# Side-chain replacements in a minibinder for the thioesterase PaaI

The target is the hydroxyphenylacetyl-CoA thioesterase PaaI from Pseudonocardiales.

Target sequence: MNDDAQATAEQVAAAMAQHDAATRGAGIRVVDVGPGRARTALTIEDRHVNGHGIAHGGYLFFLADAAFGYACNSRGVSTVAAGGDITFLRAARLGDELEAEAVERAIVGKSGLYDVTIRSATGETVAEFRGRSRAVPHLPVSTLAGPASAEE

Starting minibinder: MDRLEISGRNARLEGSFDDEPFVGHIDARGPRFAQLRFRYGDREIFGFARLDESGRVRVTLAPLPDMPDLARALERDARAAFRELLRALR

Here is the predicted structure of the unmutated complex.
């Protein structure tokens, strides 16, 4: 892995994180990035759970989707989500520390496929997510987090 | 850099630029990577630090084209702070 590809991934992630109020608002953190990959993390707090202390699947989807978004933009080509699918395998509960790891599986033309695994701090798989991406190379990557300034 | 407080895998650093304070937070989730967040006035600046294969710390901040000297000051202090955090985590 060369230094330029890693630097690109970090530059893109920093630009995206700068304007990513939705991800921050959910409590989701970006904890690693690289070419075709990213990891996000979430500590399950009261705002994430139902009355039984079980994390809402929407937050697990968001945790995985955030990792997918950083991964699919990591190579410096502006890219948006075209679809996502999640399978919930284990309940996440109040106090759990979760990490999602997105890895690139395939790029064909403008289409990308990414797998994301959410794991607990003990290493158990909580969910599996597959993201489908679409490159939009006419847009600067910095505009992905600031839609009001995007130029079509 | 005026002050550095380390707690676990996190660090908080303080400094100043043009006589205005900035505060930085470092979250080292892996042995070679940390997320950075700085506040300077009403601005919030995000970035990453990594330890490359040669042992050098590299810092990447979100673009600051209007304040390149601020960017350099933040990068310098982030590198120093991340080195200290990594030493503390050993």
């Amino acid at each position: 892995m060369n230094d330029d590809a890693q630097a690109t991934a970090e530059q893109v992630a920093a630009a995206m994180a700068q304007h990513d109020a939705a991800t921050r608002g959910a409590g989701i953190r970006v904890v690693d990035v690289g070419p075709g990959r990213a990891r996000t993390a979430l500590t399950i707090e009261d705002r994430h759970v139902n009355g039984h202390g079980i994390a809402h699947g929407g937050y697990l989807f968001f945790l995985a989707d955030a990792a997918f978004g950083y991964a699919c933009n990591s190579r410096g080509v502006s890219t948006v989500a075209a679809g996502g699918d999640i399978t919930f395998l284990r309940a996440a509960r109040l106090g759990d520390e979760l990490e999602a790891e997105a890895v690139e599986r395939a790029i064909v033309g403008k289409s990308g496929l990414y797998d994301v695994t959410i794991r607990s701090a003990t290493g158990e798989t909580v969910a599996e997510f597959r993201g489908r991406s679409r490159a939009v190379p006419h847009l600067p990557v910095s505009t992905l987090a600031g839609p009001a300034s995007a130029e079509e | 850099m005026d002050r550095l407080e380390i707690s676990g895998r996190n660090a908080r650093l303080e400094g100043s630029f043009d006589d205005e304070p900035f505060v930085g937070h470092i979250d080292a989730r892996g042995p070679r990577f940390a997320q950075l967040r700085f506040r300077y006035g009403d601005r919030e600046i995000f970035g990453f630090a990594r330890l490359d294969e040669s042992g050098r710390v590299r810092v990447t901040l979100a673009p600051l084209p209007d304040m390149p000297d601020l960017a350099r000051a933040l990068e310098r202090d982030a590198r120093a702070a991340f080195r200290e955090l990594l030493r503390a985590l050993r």

All structures and binding effects described here are computed rather than measured, and they may be mistaken.

Variant 1. The starting design is the first reference, and I45Y/F46Y changes two neighbours in its fifth strand. Ile45 only grazes target Gln18, while Phe46 lies against target Ala17, Gln18 and Arg24 and hydrogen-bonds to Gln18 through its backbone. Predicted affinity falls. The variant has no reliably modelled position on the target, so its contacts cannot show which tyrosine is responsible.

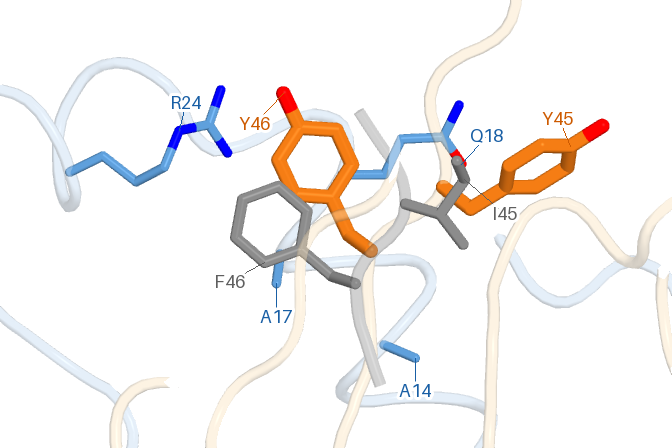
I45Y/F46Y, with old side chains in gray, new ones in orange, and target Ala14, Ala17, Gln18 and Arg24 in blue. Here and below, any dashes link polar atoms that lie close in one sampled model; the description keeps to bonds found in a majority of the models.

Variant 2. F46I exchanges the same ring, beside target Ala17, Gln18 and Arg24, for a branched aliphatic group. The replacement is predicted to be harmless, though without benefit, and the reference stays. Ile46 keeps the backbone hydrogen bond and the contacts with Ala17 and Gln18, while target Arg24 now pairs with binder Glu44. An aromatic ring seems dispensable here.

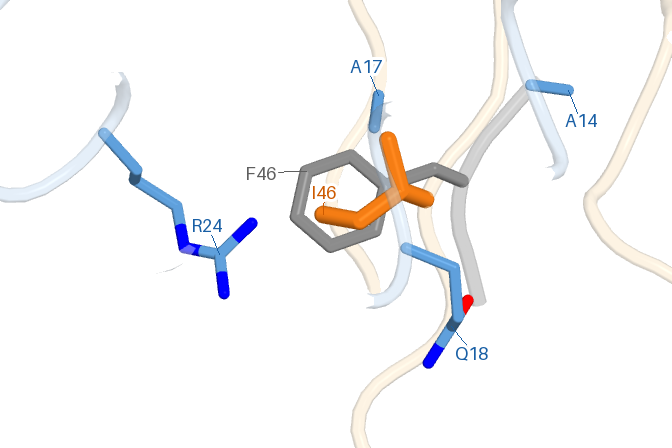
F46I beside target Ala14, Ala17, Gln18 and Arg24.

Variant 3. F33L/G47K alters binder Phe33, which rests on target Glu10 and Asp32 from the fourth strand, and Gly47, which brushes target Ala14 from the fifth. The pair is expected to reduce affinity greatly. No dependable bound arrangement emerges. Losing the ring or crowding a lysine against the target helix could each be costly.

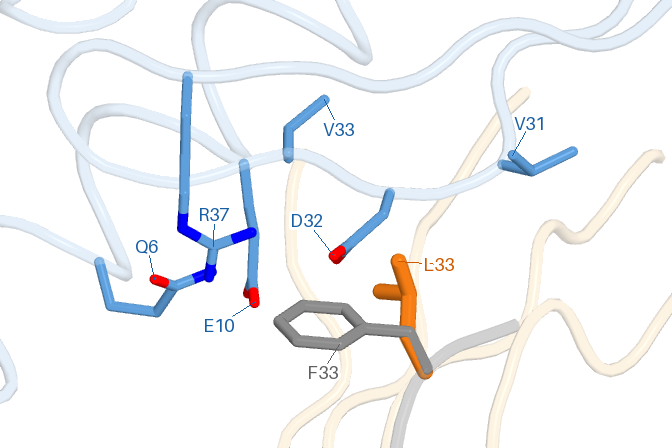
F33L, overlaid on the reference pose, with target Gln6, Glu10, Val31, Asp32, Val33 and Arg37.

Variant 4. F46W enlarges the binder ring that meets target Ala17, Gln18 and Arg24. Predicted affinity is about the same, and Phe46 is retained. Tryptophan preserves those contacts and the backbone hydrogen bond, with some reshuffling elsewhere. A bond made by the main chain needs no particular side chain, which may help explain the tolerance.

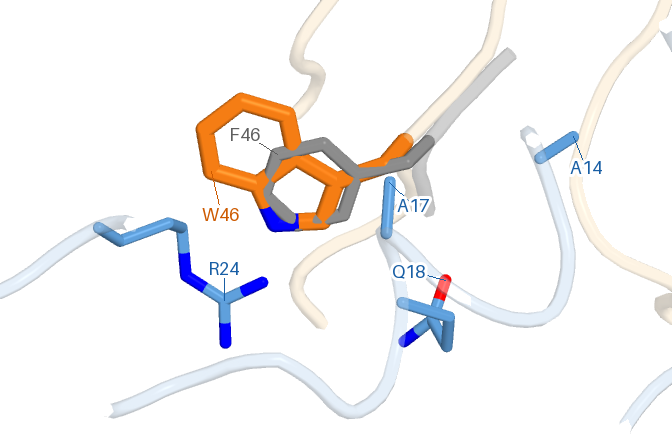
F46W with target Ala14, Ala17, Gln18 and Arg24.

Variant 5. G30S adds a small side chain in the binder's third strand, where glycine has no lasting contact with the target. The predicted effect is positive, and this variant becomes the reference. Ser30 lightly touches target Val31 and Arg39, and binder Gln35 gains a hydrogen bond to the backbone of target Val30. Being less flexible than glycine, serine may steady the binder's sheet against this target strand.

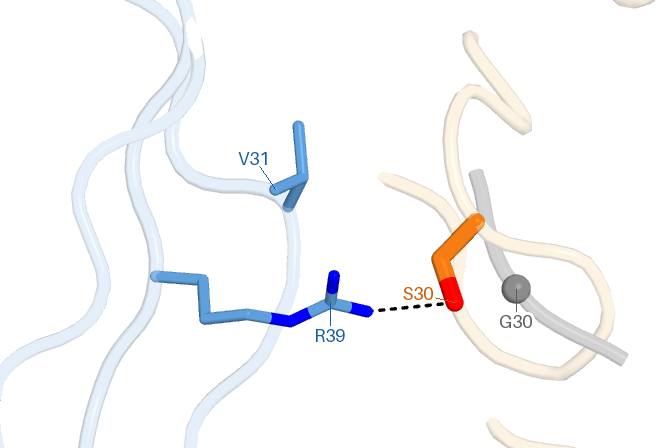
G30S near target Val31 and Arg39.

Variant 6. R58V replaces a sixth-strand arginine that forms a salt bridge with target Asp3. The result is a poorer predicted binder, so Arg58 stays. Valine only skims target Glu10. It is short and uncharged, and the likely cost is the lost attraction to the acidic start of the target helix.

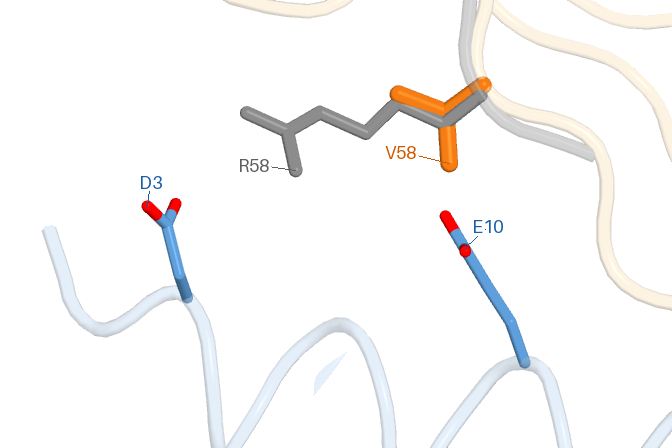
R58V with target Asp3 and Glu10.

Variant 7. R29T shortens a side chain in the third strand. The binder's Arg29 touches target Val31 and Ala41 and forms salt bridges with Glu97 and Glu99, but also lies near the target's own positively charged Arg29. Predicted affinity rises sharply, making this the new reference. Thr29 nestles against target Arg29 and Val31 and hydrogen-bonds to the backbone of Val30. Binder Ser30 now bonds to the backbone of target Val31, and binder Phe33 and Gln35 gain packing, although Asp27 loses its salt bridge to target Arg29. A small polar residue probably lets the strands fit more closely, outweighing the lost charge pairs.

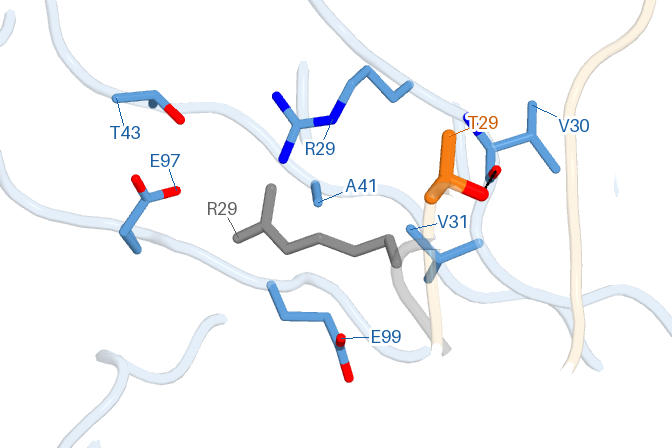
R29T among target Arg29, Val30, Val31, Ala41, Glu97 and Glu99.

Variant 8. F33L/Q35Y changes two fourth-strand residues. Phe33 now covers target Val30 through Val33, and Gln35 leans on target Arg29 while bonding to the backbone of Val30. The combination is predicted to be very harmful. Leu33 reaches only target Asp32, Tyr35 scarcely meets Ala17 and Val30, and binder Thr29 and Ser30 lose their hydrogen bonds to the target backbone. The whole patch appears to loosen, though the blame cannot be divided.

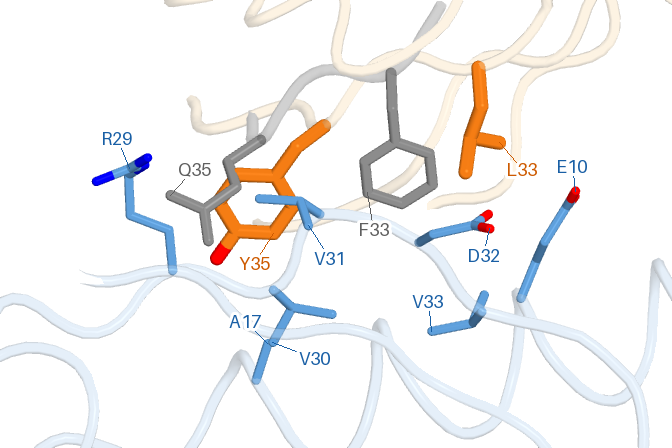
F33L/Q35Y with target Glu10, Ala17 and Arg29 through Val33.

Variant 9. E44R/G47P acts on the fifth strand, where the backbone of Glu44 bonds to target Gln18 and Gly47 just reaches target Ala14. The predicted effect is negative. Arg44 keeps the bond but brings positive charge near target Arg24, and Pro47 makes no consistent contact. Repulsion could contribute, as could proline, which lacks the backbone NH used in strand pairing.

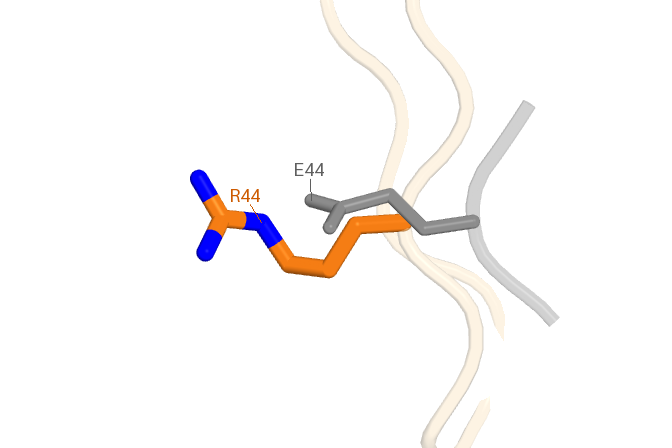
E44R, with no target residue near enough to be drawn.

Variant 10. T29W/A62V enlarges two binder residues. Thr29 contacts target Arg29, Val31 and the backbone of Val30, while Ala62 sits in a loop against target Gln18. Predicted affinity drops steeply. The binder can no longer be placed with confidence, so crowding at either site is only a guess.

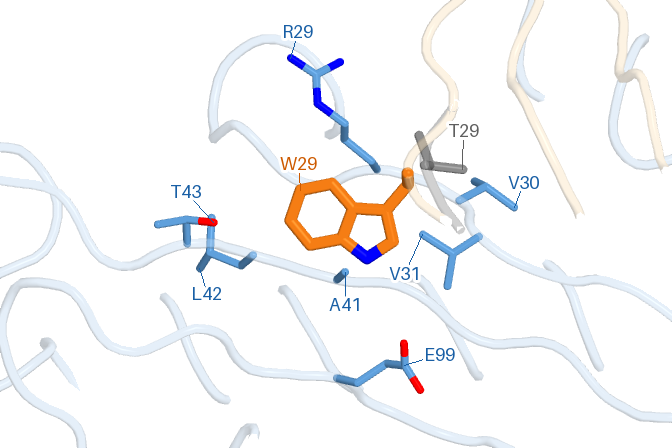
T29W near target Arg29, Val30, Val31, Ala41 and Glu99.

Variant 11. F46I/L64P replaces binder Phe46, which contacts target Gln18 and Arg24, and Leu64, a loop residue with no regular target partner. This is a much poorer predicted binder. Ile46 still holds Gln18 and Pro64 stays off the target, but binder Ser30 and Gln35 lose their bonds to the target backbone. Since F46I alone is neutral in variant 2, suspicion falls on proline reshaping the loop, although that comparison uses a different reference.

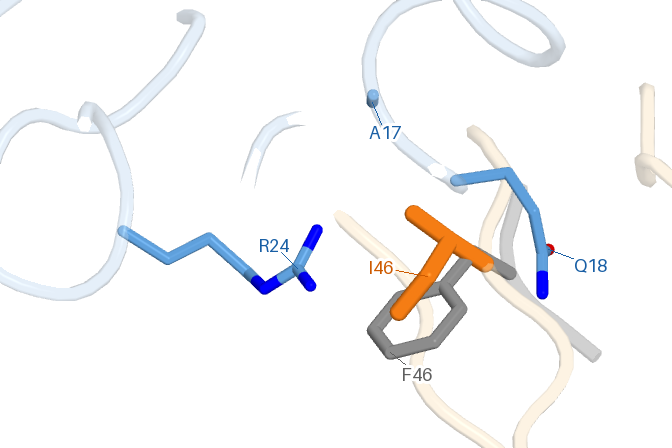
F46I next to target Ala17, Gln18 and Arg24.

Variant 12. T29F puts a ring in place of the threonine that touches target Arg29 and Val31 and bonds to the Val30 backbone. It is expected to reduce affinity substantially. Phe29 spreads over target Arg29, Val31, Ala41 and Glu99, yet the hydrogen bonds from binder positions 29, 30 and 35 to the target backbone all disappear. Bulk without a hydroxyl apparently spoils the fit, even when uncharged.

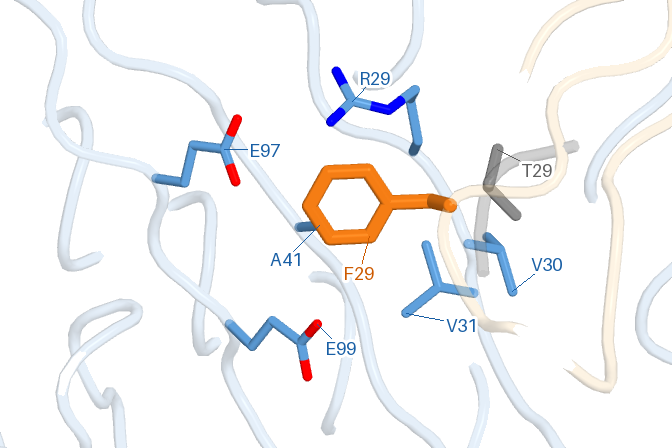
T29F with target Arg29, Val30, Val31, Ala41, Glu97 and Glu99.

Variant 13. R50K/A62W changes fifth-strand Arg50, which lies along target Gln6 and forms a salt bridge with Glu10, together with the loop alanine beside target Gln18. The predicted effect is strongly negative. The modelled complex is too uncertain to supply contacts. Lysine preserves the charge, so the bulky tryptophan is a plausible culprit, but the pair does not isolate it.

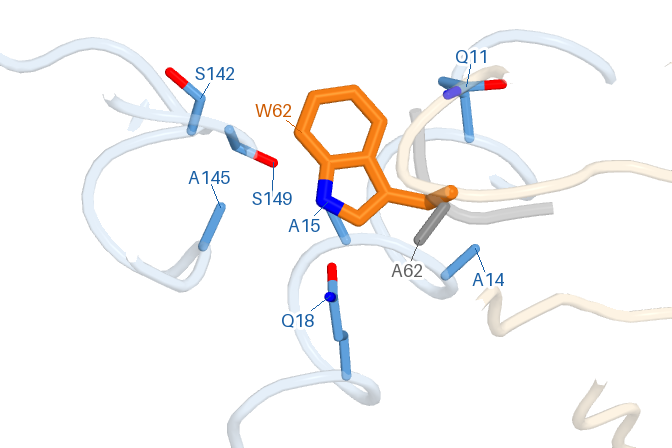
A62W near target Gln11, Ala14, Ala15 and Gln18.

Variant 14. F33L, now alone, removes the binder ring that spans target Val30, Val31, Asp32 and Val33. Predicted affinity falls a long way. Leucine retains Val30 and Val31 but misses the rest. Hydrophobicity alone seems insufficient, and this stretch of strand probably needs the broad face of phenylalanine. The same replacement may account for much of the loss in variants 3 and 8.

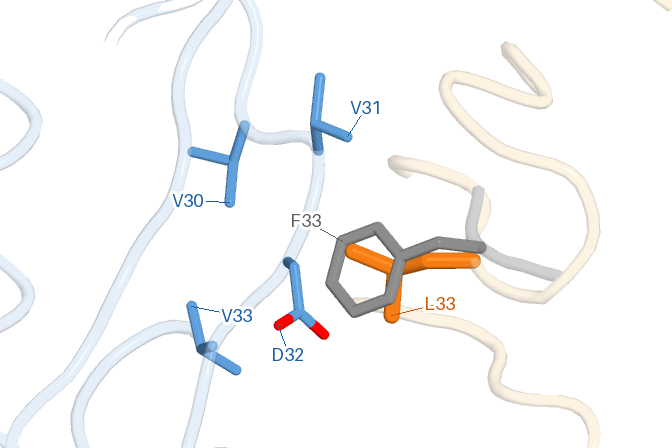
F33L against target Val30, Val31, Asp32 and Val33.

Variant 15. T29R/F46E restores arginine where binder Thr29 bonds to the backbone of target Val30, and puts an acid where Phe46 meets target Gln18 and Arg24. Together they are predicted to be severely harmful. Salt bridges form from binder Arg29 to target Glu97 and Glu99, and from Glu46 to target Arg24. However, binder Arg29 and Arg37 approach target Arg29 and Arg24 respectively, and binder Ser30, Phe33 and Gln35 lose contacts with the target strand. Undoing variant 7 could be explanation enough, leaving the effect of Glu46 unknown.

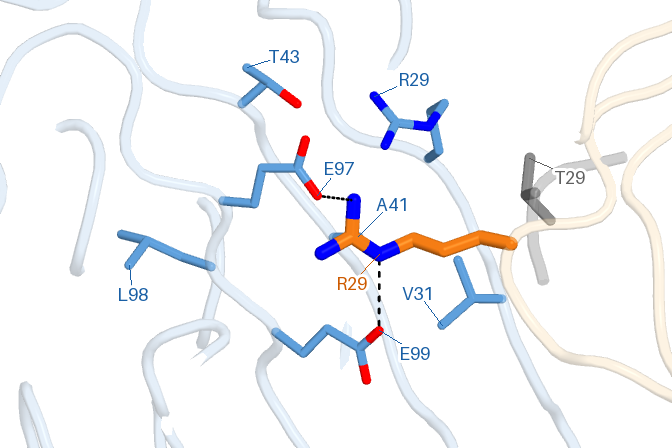
T29R among target Arg29, Val31, Ala41, Glu97 and Glu99.

Variant 16. A62L lengthens the binder loop residue that rests on target Gln18. The variant is a far poorer predicted binder. Leu62 touches target Ala15 as well as Gln18, but neighbouring binder Pro63 loses its own contact with Ala15. Leucine may wedge the loop away from the helix, a reading consistent with the variants carrying valine or tryptophan here.

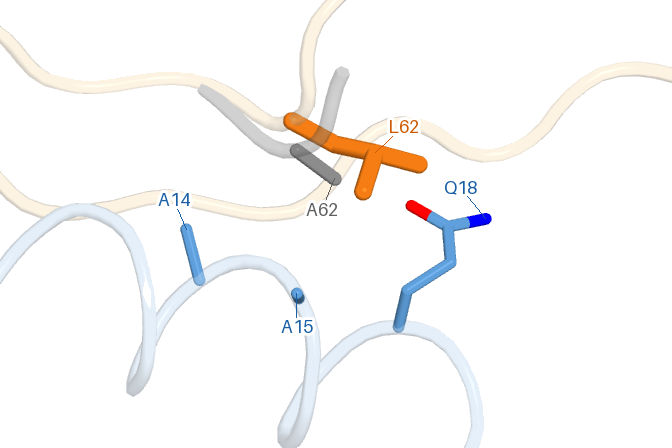
A62L beside target Ala14, Ala15 and Gln18.

Variant 17. I6L swaps isomers in the binder's first strand, at a position with no persistent target contact. Predicted affinity is essentially unchanged, and Ile6 is kept. Leucine also stays clear of the target, and so conservative an exchange presumably leaves the fold undisturbed.

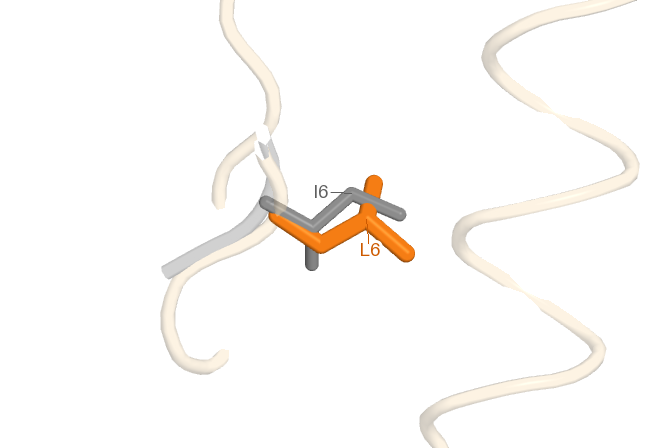
I6L, with no target residue close enough to show.

Variant 18. D52L/T60A replaces fifth-strand Asp52, which has no stable target contact, and sixth-strand Thr60, which lies against target Glu10 and Gln11. The pair is expected to enhance affinity and is carried forward. Ala60 keeps the same partners, and Leu52 remains off the interface. Binder Arg50 gains a salt bridge to target Asp32 and a hydrogen bond to the backbone of Val33, despite nearing target Arg37. Removing a nearby acid might free Arg50, or a smaller residue might ease the fit against the helix; neither replacement is tested alone.

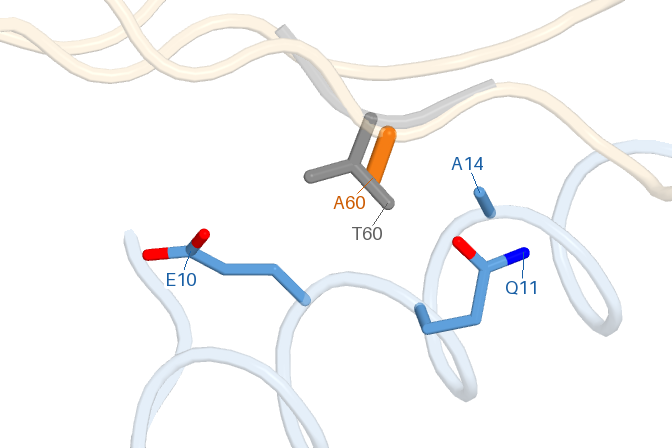
T60A with target Glu10, Gln11 and Ala14.

The best design overall is variant 18, which carries R29T/G30S/D52L/T60A. It is a far better predicted binder than the start, and its interface is modelled with confidence.

Final sequence: MDRLEISGRNARLEGSFDDEPFVGHIDATSPRFAQLRFRYGDREIFGFARLLESGRVRVALAPLPDMPDLARALERDARAAFRELLRALR

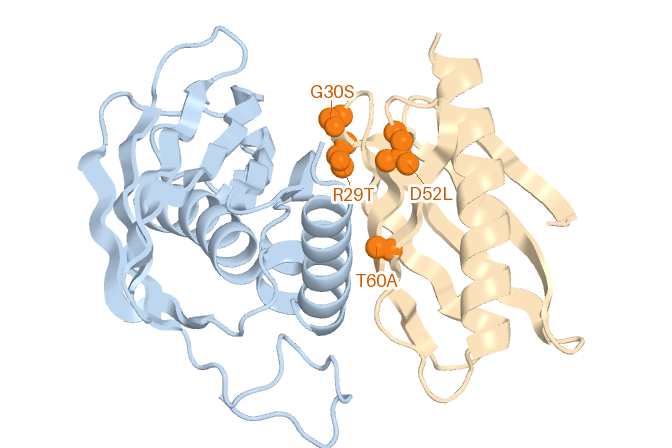
The final complex, with the target in pale blue, the binder in pale orange, and side chains that differ from the start as orange spheres.

Along the target strand from Arg29 to Val33, the predictions favor polar binder residues that hydrogen-bond to the backbone: compact Thr29 and Ser30, supported by Gln35. Beside them, binder position 33 does much better with phenylalanine than with leucine. Arginine or an aromatic ring at binder position 29 is best avoided, even when it adds salt bridges or packing.

Along the target helix, the predictions favor small side chains where the binder comes close, especially Ala62 next to Pro63. Ala60 also fits, though its evidence comes paired with Leu52. Binder Arg50 and Arg58 supply positive charge for target Asp3, Glu10 and Asp32. Binder Phe48, never varied, spans the helix alanines and target Val30. Binder positions 44 and 46 hold target Gln18 through their backbones, and position 46 accepts phenylalanine, isoleucine or tryptophan in the starting design.

The predictions argue against enlarging binder Ala62 or trading Arg58 for a short hydrophobic residue. More tentatively, since they appear only in paired replacements, they disfavor changes to binder Gly47 and a proline at position 64.